The target was a VOC domain-containing protein from a Chloroflexota bacterium.

Target sequence: MWLAAYRIGAASRRAVRGGGMLATGRPESRRWTVPKFQYFSVAVRDLEAGIKRYEAMFGLKQTGEIFEQRWGFRGVMMGTDEGHMLELVSPGESESALKRFMDMRSGEVYPDGEGLYLVGMEVEDIGEAVQRAQDAGATVTLEEESPNSAWVHPLSNGNVFVELNQMSDDEEGDD

Starting binder sequence: DPEIERLYERARELAGRVVEEGSKVSPKRVFEVMMMFLGASDAYRNLSDAPEKKAKLKSDLREIIAEAEEILAKAQ

Co-folded model of the target and the binder:
């Protein structure tokens, strides 16, 4: 989805394994930090109409070009002069995971299957963030193409996808 | 409806295993199962008594189960 818009080399994959804290306290390498909000992702049937709606209601604007994903949907980032605040995504004409999701959720609560479904969070250290989520019972998916990102499976988080990003300006290709 | 609850719990279990085990085989298919289950889970939580909505949910849950089983079989 929007993870597919990140072009990161697939040379390595970060493995995450379980770890425990002893009952007597925290290791000194651990700090109590909170994630920083990045954006929401909102599914809409008609991308152009969605853009106009968010412009009219909230004064948001496109902060980039409309993109197309190989997984069968289109999207655009919306935000302000200071950066993007949300992603709108819309299914294309053909079958896609997004279309099937929207069709399956469709009903009185989600007319046309539209609505928010994913939240992106920035974390200081992806390995620690993944470990913390797994210790709390989350199922987390790692992608070899996105070594600084992870997905928290929605069934372990109240039907909301959570994407954890260790986004940084740092170069990750040290070796 | 007992059948829906049984299908939902089965689909939930298999979707979780697909996320853990299936990405080595097909990241795209894993993503599709995750998205399908999220949609069906929303429908399950908001299920009405309308017979056509129940039938649709059963059909959707069976599709998720079949897709997940195929992915897990290939991941072996």
């Amino acid at each position: 989805m929007w993870l597919a818009a990140y072009r990161i080399g697939a040379a390595s994959r970060r493995a995450v394994r379980g770890g425990g804290m002893l009952a007597t306290g925290r290791p000194e390498s651990r700090r109590w930090t909170v994630p920083k909000f990045q954006y929401f992702s909102v599914a809409v049937r008609d991308l152009e109409a969605g853009i106009k709606r968010y412009e009219a209601m909230f004064g948001l604007k496109q902060t980039g070009e409309i993109f197309e994903q190989r997984w069968g949907f289109r999207g655009v980032m919306m935000g302000t002069d200071e950066g993007h605040m949300l992603e709108l995504v819309s299914p294309g004409e053909s079958e896609s995971a997004l279309k099937r999701f929207m069709d399956m959720r469709s009903g009185e609560v989600y007319p046309d299957g539209e609505g928010l479904y994913l939240v992106g969070m920035e974390v200081e250290d992806i390995g620690e963030a993944v470990q913390r989520a797994q210790d709390a019972g989350a199922t987390v998916t790692l992608e070899e193409e996105s070594p600084n990102s992870a997905w928290v499976h929605p069934l372990s988080n109240g039907n909301v996808f959570v994407e954890l990003n260790q986004m940084s300006d740092d170069e990750e290709g040290d070796d | 409806d007992p059948e829906i609850e049984r299908l939902y719990e089965r689909a939930r279990e298999l979707a979780g295993r697909v996320v853990e085990e299936g990405s080595k085989v097909s990241p795209k298919r894993v993503f599709e199962v995750m998205m399908m289950f999220l949609g069906a889970s929303d429908a399950y939580r908001n299920l009405s008594d309308a017979p056509e909505k129940k039938a649709k949910l059963k059909s959707d849950l069976r599709e998720i189960i079949a897709e997940a089983e195929e992915i897990l079989a290939k991941a072996q």

All structures and binding effects described here were predicted by computation, not measured in a laboratory.

## Round 1: I64→R

The predictions suggested that I64→R might make the binder less potent than the reference, which at this point was the starting design. I64, in the binder's third helix, lay against the target's M104. Arginine still reached that methionine, but elsewhere the binder's M35 lost contact with the target's F161. A compact hydrophobic side chain was probably a better neighbour for methionine than a long, charged one. The mutation was dropped.

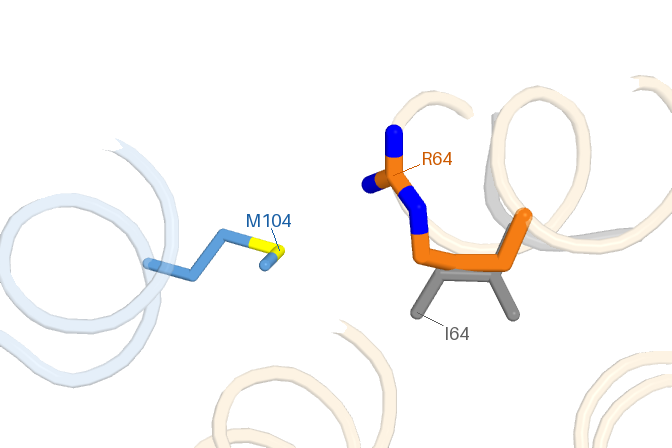
Close-up of I64→R beside the target's M104, with the old side chain in gray, the new one in orange and target residues in blue. Only one of the repeated predictions is pictured each time, with dashes for its possible hydrogen bonds; the discussion ignores those that don't recur across predictions.

## Round 2: F31→Y + M34→R

Bearing F31→Y + M34→R, the binder was predicted to bind far less strongly than the reference. Both positions lay in helix 2. F31 had nestled among the target's M1, W71, A97 and W151, and M34 had rested on the target's H153 and F161. The variant could not be placed reliably on the target. Adding a hydroxyl and a positive charge to this largely nonpolar patch may have been costly, though the effects could not be separated. Neither mutation was kept.

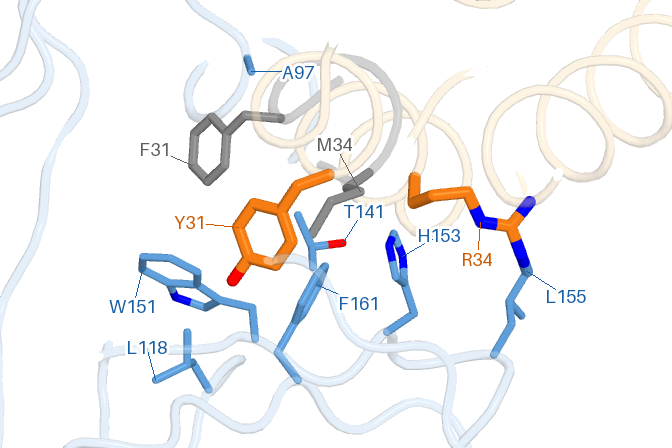
Close-up of F31→Y + M34→R with target residues including A97, W151, H153 and F161.

## Round 3: F31→W

The F31→W mutation left predicted affinity about level with the reference. Phenylalanine had touched the target's M1, W71, A97 and W151. Tryptophan kept W151 and exchanged the others for W2 and F161. The site seemed able to hold a larger aromatic ring, with the new contacts roughly making up for the old. The reference retained F31.

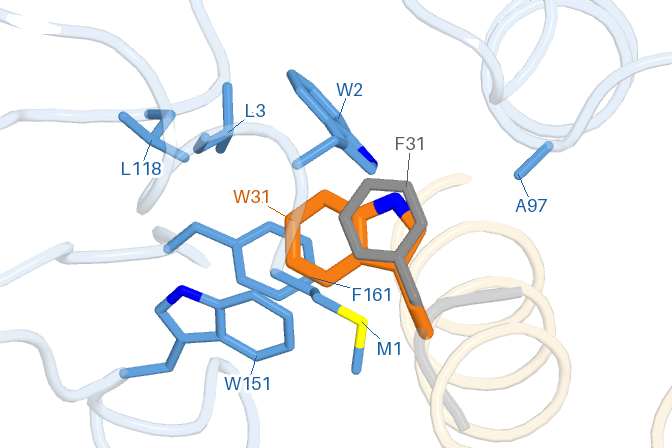
Close-up of F31→W with target residues including M1, W2, A97, W151 and F161.

## Round 4: E63→W

Introducing E63→W brought a steep decline in predicted binding relative to the reference. From helix 3, E63 had formed a salt bridge with the target's R100. With tryptophan there, no dependable model of the complex emerged. Losing the charge pair, accommodating a bulky ring, or both could have been responsible. Glutamate stayed.

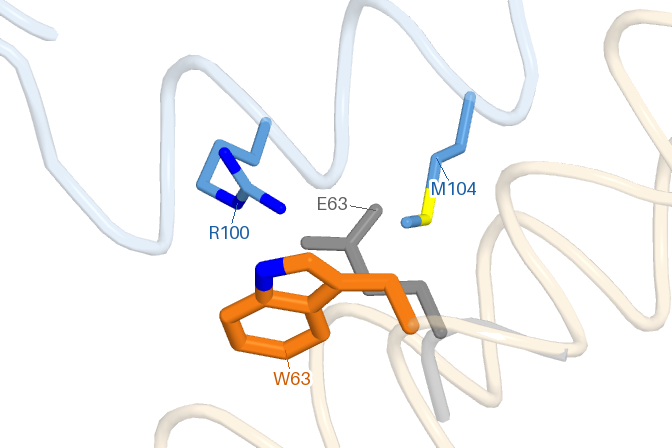
Close-up of E63→W with the target's R100 and M104.

## Round 5: A43→P

According to the modelling, A43→P might render the binder far less potent than the reference. A43, in helix 2, had only grazed the target's M104, yet the proline variant had no convincing binding arrangement. Proline lacks the backbone NH needed for helical hydrogen bonding, so the likely cause was distortion of the helix that carried most of the interface. The mutation was discarded.

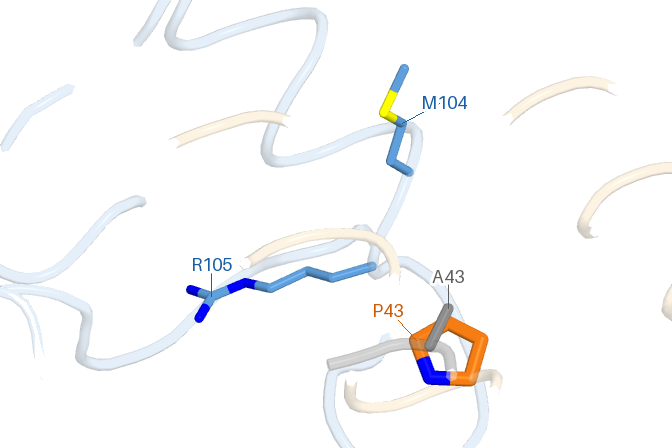
Close-up of A43→P with the target's M104 and R105.

## Round 6: D42→R

With the D42→R substitution, the binder was expected to hold the target much more weakly than the reference did. D42, in helix 2, had made a salt bridge with the target's R105 and sat against its Y110. The arginine variant's position on the target was left uncertain. Reversing the charge presumably turned attraction to R105 into repulsion, while also demanding more room. Aspartate was retained.

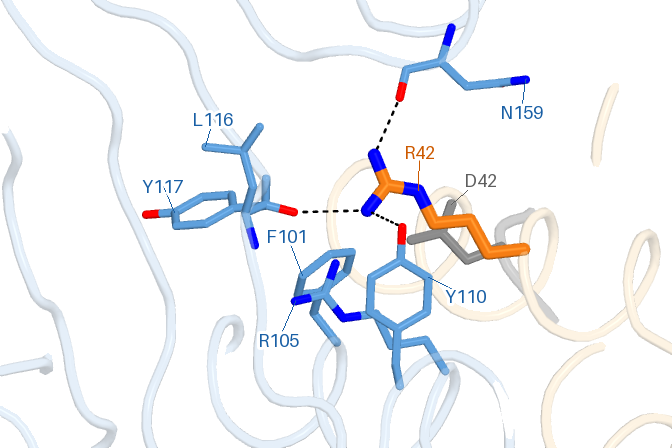
Close-up of D42→R with target residues including R105, Y110 and N159.

## Round 7: N46→W

The N46→W mutation spared predicted affinity, leaving it close to that of the reference. Asparagine, late in helix 2, touched V109 in a target loop, and tryptophan did the same without finding another partner. This position probably lay at the rim of the interface, where extra bulk had space but little to grip. The reference was unchanged.

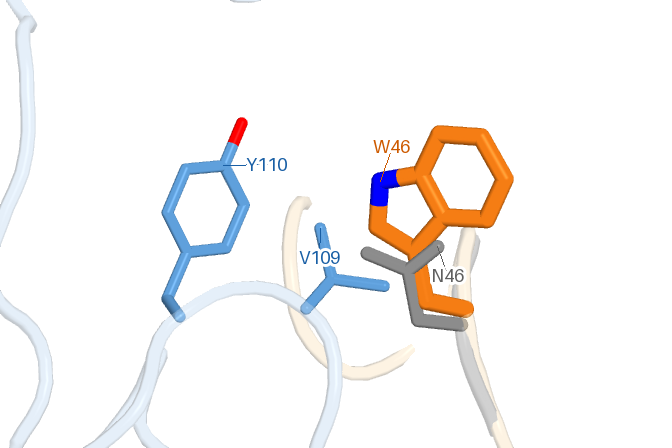
Close-up of N46→W with the target's V109 and Y110.

## Round 8: V19→A + E20→R

Introducing V19→A + E20→R gave an improvement in predicted binding over the reference. In helix 1, V19 had leaned on the target's T139 and H153. Alanine kept the H153 contact and gave up T139, while its backbone formed a hydrogen bond with the target's T141. Position 20 only brushed T139, whether as glutamate or arginine.

A smaller side chain at 19 may have let the helix approach the target loop more closely, but the altered charge at 20 could also have mattered. Neither was tested alone, and both were carried into the new reference.

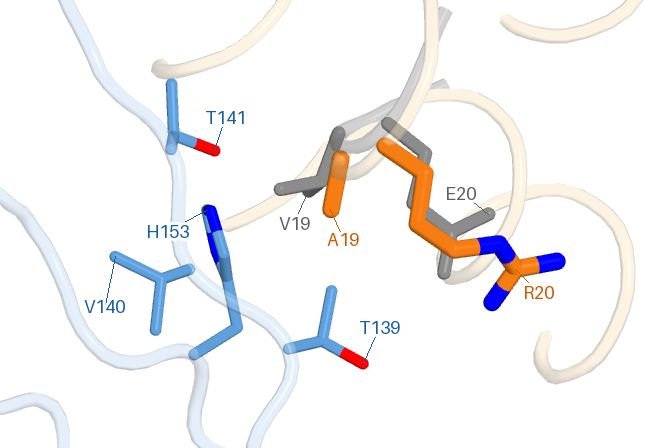
Close-up of V19→A + E20→R with the target's T139, V140, T141 and H153.

## Round 9: D42→E

In the predictions, D42→E appeared to make the binder less potent than the new reference. There, D42 touched the target's R105 and Y110, forming a salt bridge with R105 and a hydrogen bond with N159. Glutamate stayed against R105 and Y110 but made neither polar interaction. A new hydrogen bond from the backbone of the binder's A15 to the target's H153, and a contact from the binder's M34 to the target's W151, did not compensate.

Negative charge alone was apparently insufficient, since one extra methylene seemed to misplace the carboxylate. The mutation was not kept.

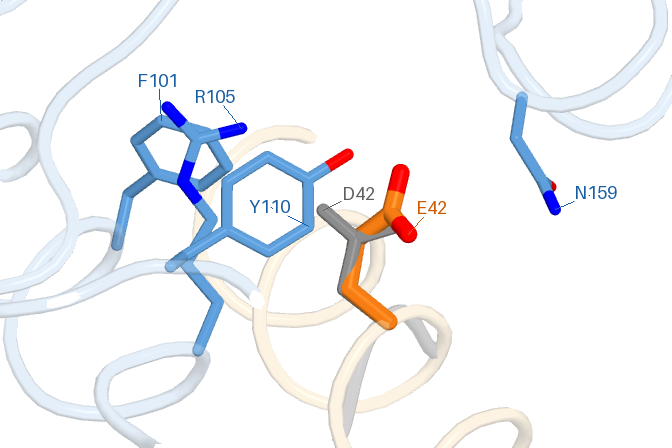
Close-up of D42→E with the target's F101, R105, Y110 and N159.

## Round 10: M35→V + G39→K

Carrying M35→V + G39→K, the binder was computed to bind far less strongly than the reference. M35, in the middle of helix 2, had reached into a hydrophobic patch formed by the target's A97, L98, F101, Y117 and F161. A turn later, G39 had skimmed the target's F101, M104 and R105. No trustworthy complex was obtained for the variant.

Valine may have been too short to fill the patch, and lysine may have crowded the target helix while bringing positive charge near R105. Either could have accounted for the result, and both were dropped.

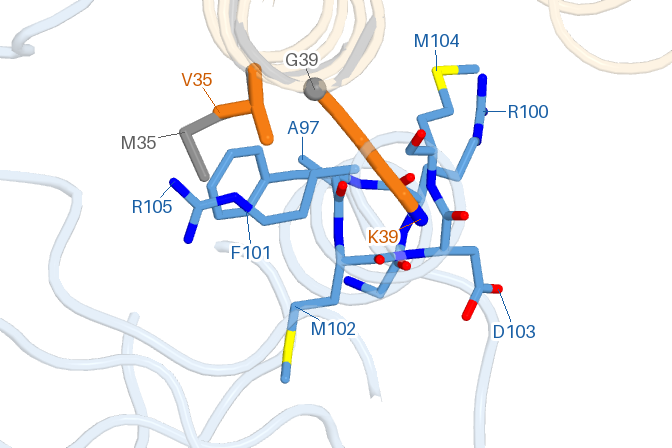
Close-up of M35→V + G39→K, with the variant laid onto the earlier design's pose, near target residues including A97, F101, M104 and R105.

## Round 11: R45→E

The R45→E mutation had little effect on predicted affinity relative to the reference. R45, in helix 2, had rested against the target's N159, whereas glutamate made no lasting contact with the target. This suggested that neither the positive charge nor that particular contact was essential. With no gain from the change, arginine stayed.

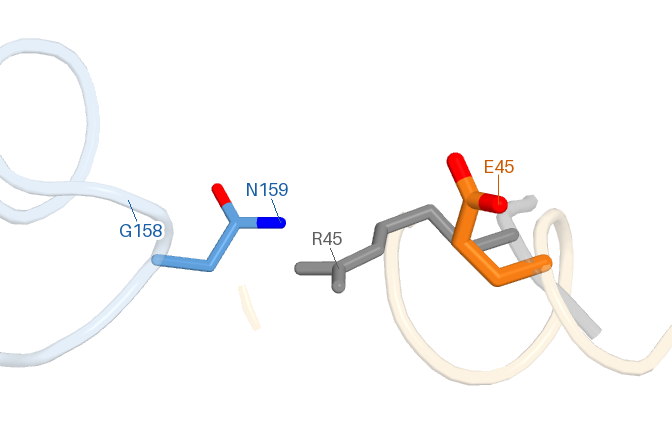
Close-up of R45→E with the target's G158 and N159.

## Round 12: K28→Y + M36→W

Introducing K28→Y + M36→W led to a decline in predicted binding from the reference. Both helix 2 positions kept their target partners, W71 for position 28, and R100 and M104 for position 36. In binder helix 3, D60 gained a salt bridge with the target's R100 and I64 regained contact with its M104. However, the binder's F31 came away from the target's W71 and A97.

The larger rings may have shifted the binder enough to loosen the fit around F31, though which one mattered was unresolved. Neither was kept.

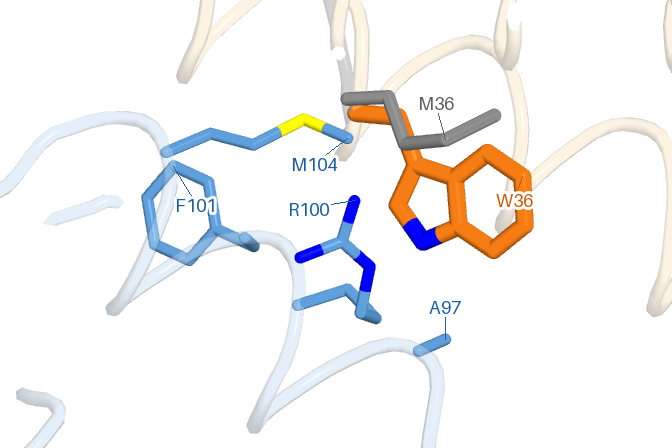
Close-up of M36→W with the target's A97, R100, F101 and M104.

## Round 13: P27→L

The modelling indicated that P27→L might render the binder more potent than the reference. P27, at the start of helix 2, had sat against the target's E143. Leucine made only glancing contacts, spread over the target's M1, W71, T141, E143 and W151. Its longer nonpolar side chain may have suited the nearby tryptophans, but such light contacts did not fully explain the gain. The mutation joined the reference.

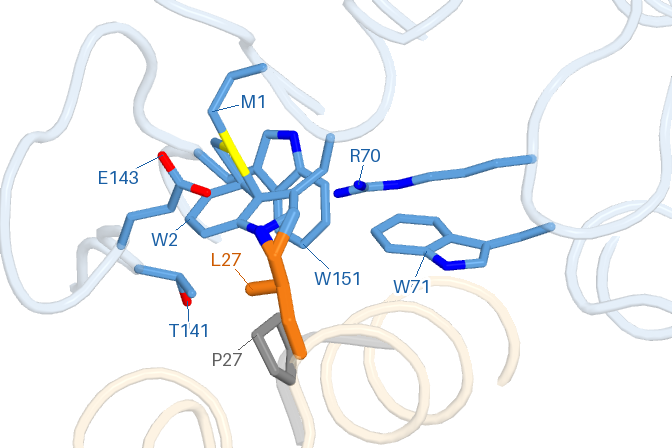
Close-up of P27→L with target residues including M1, W71, T141, E143 and W151.

## Round 14: L38→H

Bearing the L38→H substitution, the binder was predicted to bind more strongly than the updated reference. L38, in helix 2, had touched the target's F101, P154, N159 and F161, with a hydrogen bond from its backbone to N159. Histidine preserved that bond, exchanged F161 for Y117, and added a side-chain hydrogen bond to the backbone of N159. The binder's L27 also settled against the target's E143, and the binder's M34 against P154.

Histidine probably suited this boundary between aromatic side chains and a polar loop because its ring could both pack and hydrogen bond. It was carried forward.

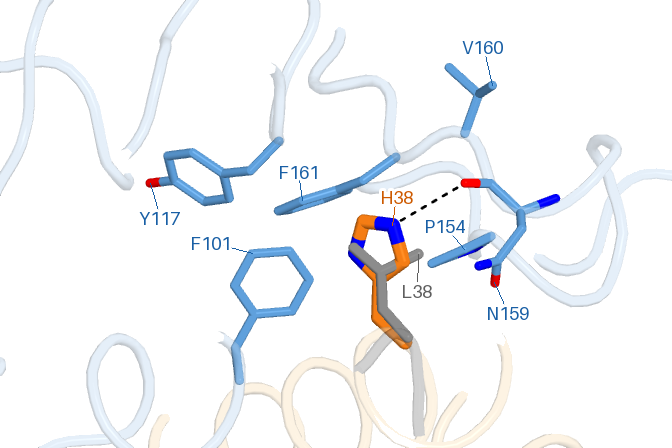
Close-up of L38→H with target residues including F101, Y117, P154, N159 and F161.

## Round 15: R45→D

The R45→D mutation compromised predicted affinity compared with the reference. Arginine had lain against the target's N159, which aspartate scarcely reached. The binder's H38 also lost its packing against N159 and the hydrogen bond from its own backbone to that residue.

Glutamate had been tolerated at 45, so charge alone was an unlikely explanation. Aspartate's shorter length or poorer fit to a helix may have unsettled the region, although the two were tested on different references. R45 was retained.

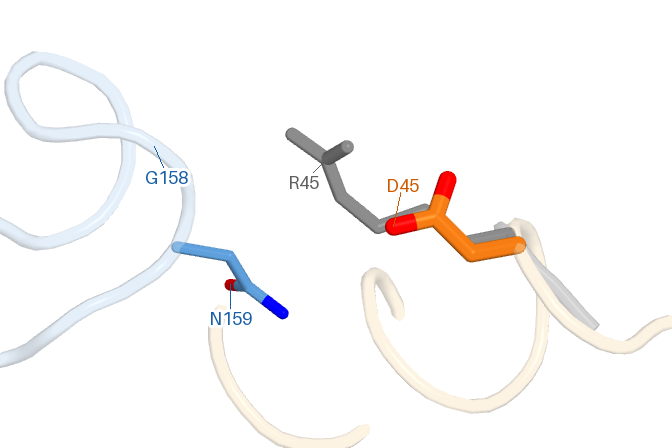
Close-up of R45→D with the target's G158 and N159.

## Round 16: D42→N + A43→M

Introducing D42→N + A43→M produced a large drop in predicted binding from the reference. Asparagine still touched the target's R105 and Y110 but lacked aspartate's salt bridge to R105 and hydrogen bond to N159. Methionine at 43 pressed against the target's M104, which alanine had hardly met.

Farther away, the binder's R12 lost its hydrogen bond to the backbone of the target's L155. The binder's F31 traded the target's A97 and F161 for M1, while the binder's H38 picked up F161. The missing charge pair was a plausible cause, consistent with the other mutations at 42, but added bulk at 43 could have contributed. Both were dropped.

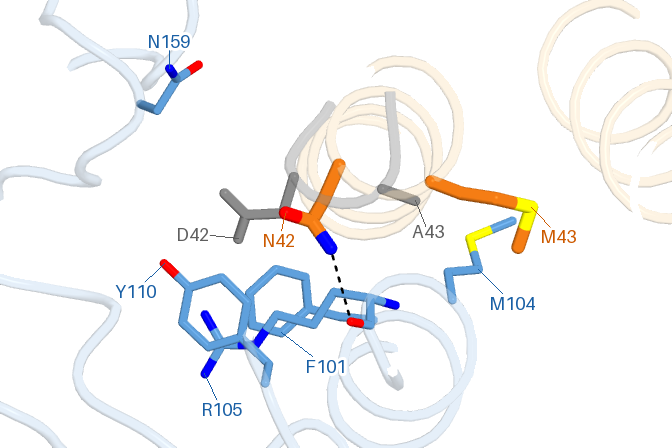
Close-up of D42→N + A43→M with the target's F101, M104, R105, Y110 and N159.

## The final design

The best design overall was the reference from round 14, carrying V19→A + E20→R + P27→L + L38→H. It was predicted to bind far better than the starting design, and its interface was modelled with confidence.

Final binder sequence: DPEIERLYERARELAGRVAREGSKVSLKRVFEVMMMFHGASDAYRNLSDAPEKKAKLKSDLREIIAEAEEILAKAQ

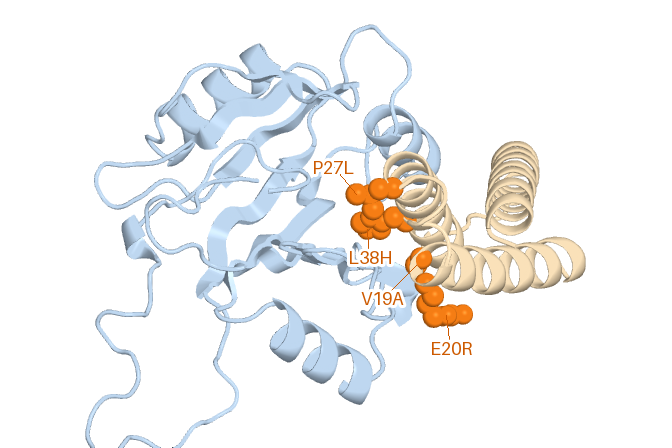
The whole final complex, with the target in pale blue, the binder in pale orange and the side chains that differ from the start as orange spheres.

## What the target wanted from a binder

The predictions favored a nonpolar face on binder helix 2, with F31, M34 and M35 covering the target surface around A97, F101, W151 and F161. Tryptophan was also acceptable at 31. Leucine was preferred to proline at 27, where it met the target's W71, E143 and W151 in the final model.

Beside that face, the predictions favored precisely placed polar groups: histidine at 38 bonding to the target's N159, aspartate at 42 engaging the target's R105 and N159, and glutamate at 63 pairing with the target's R100. On helix 1, A19 and R20 were favored as a pair. Isoleucine was preferred to arginine at 64, while 45 tolerated glutamate and 46 tolerated tryptophan without benefit.

The predictions argued against lengthening or reversing the charge of D42, and against proline at 43, aspartate at 45 or tryptophan at 63. Also disfavored, though tested only as pairs, were F31→Y + M34→R, M35→V + G39→K, K28→Y + M36→W and D42→N + A43→M.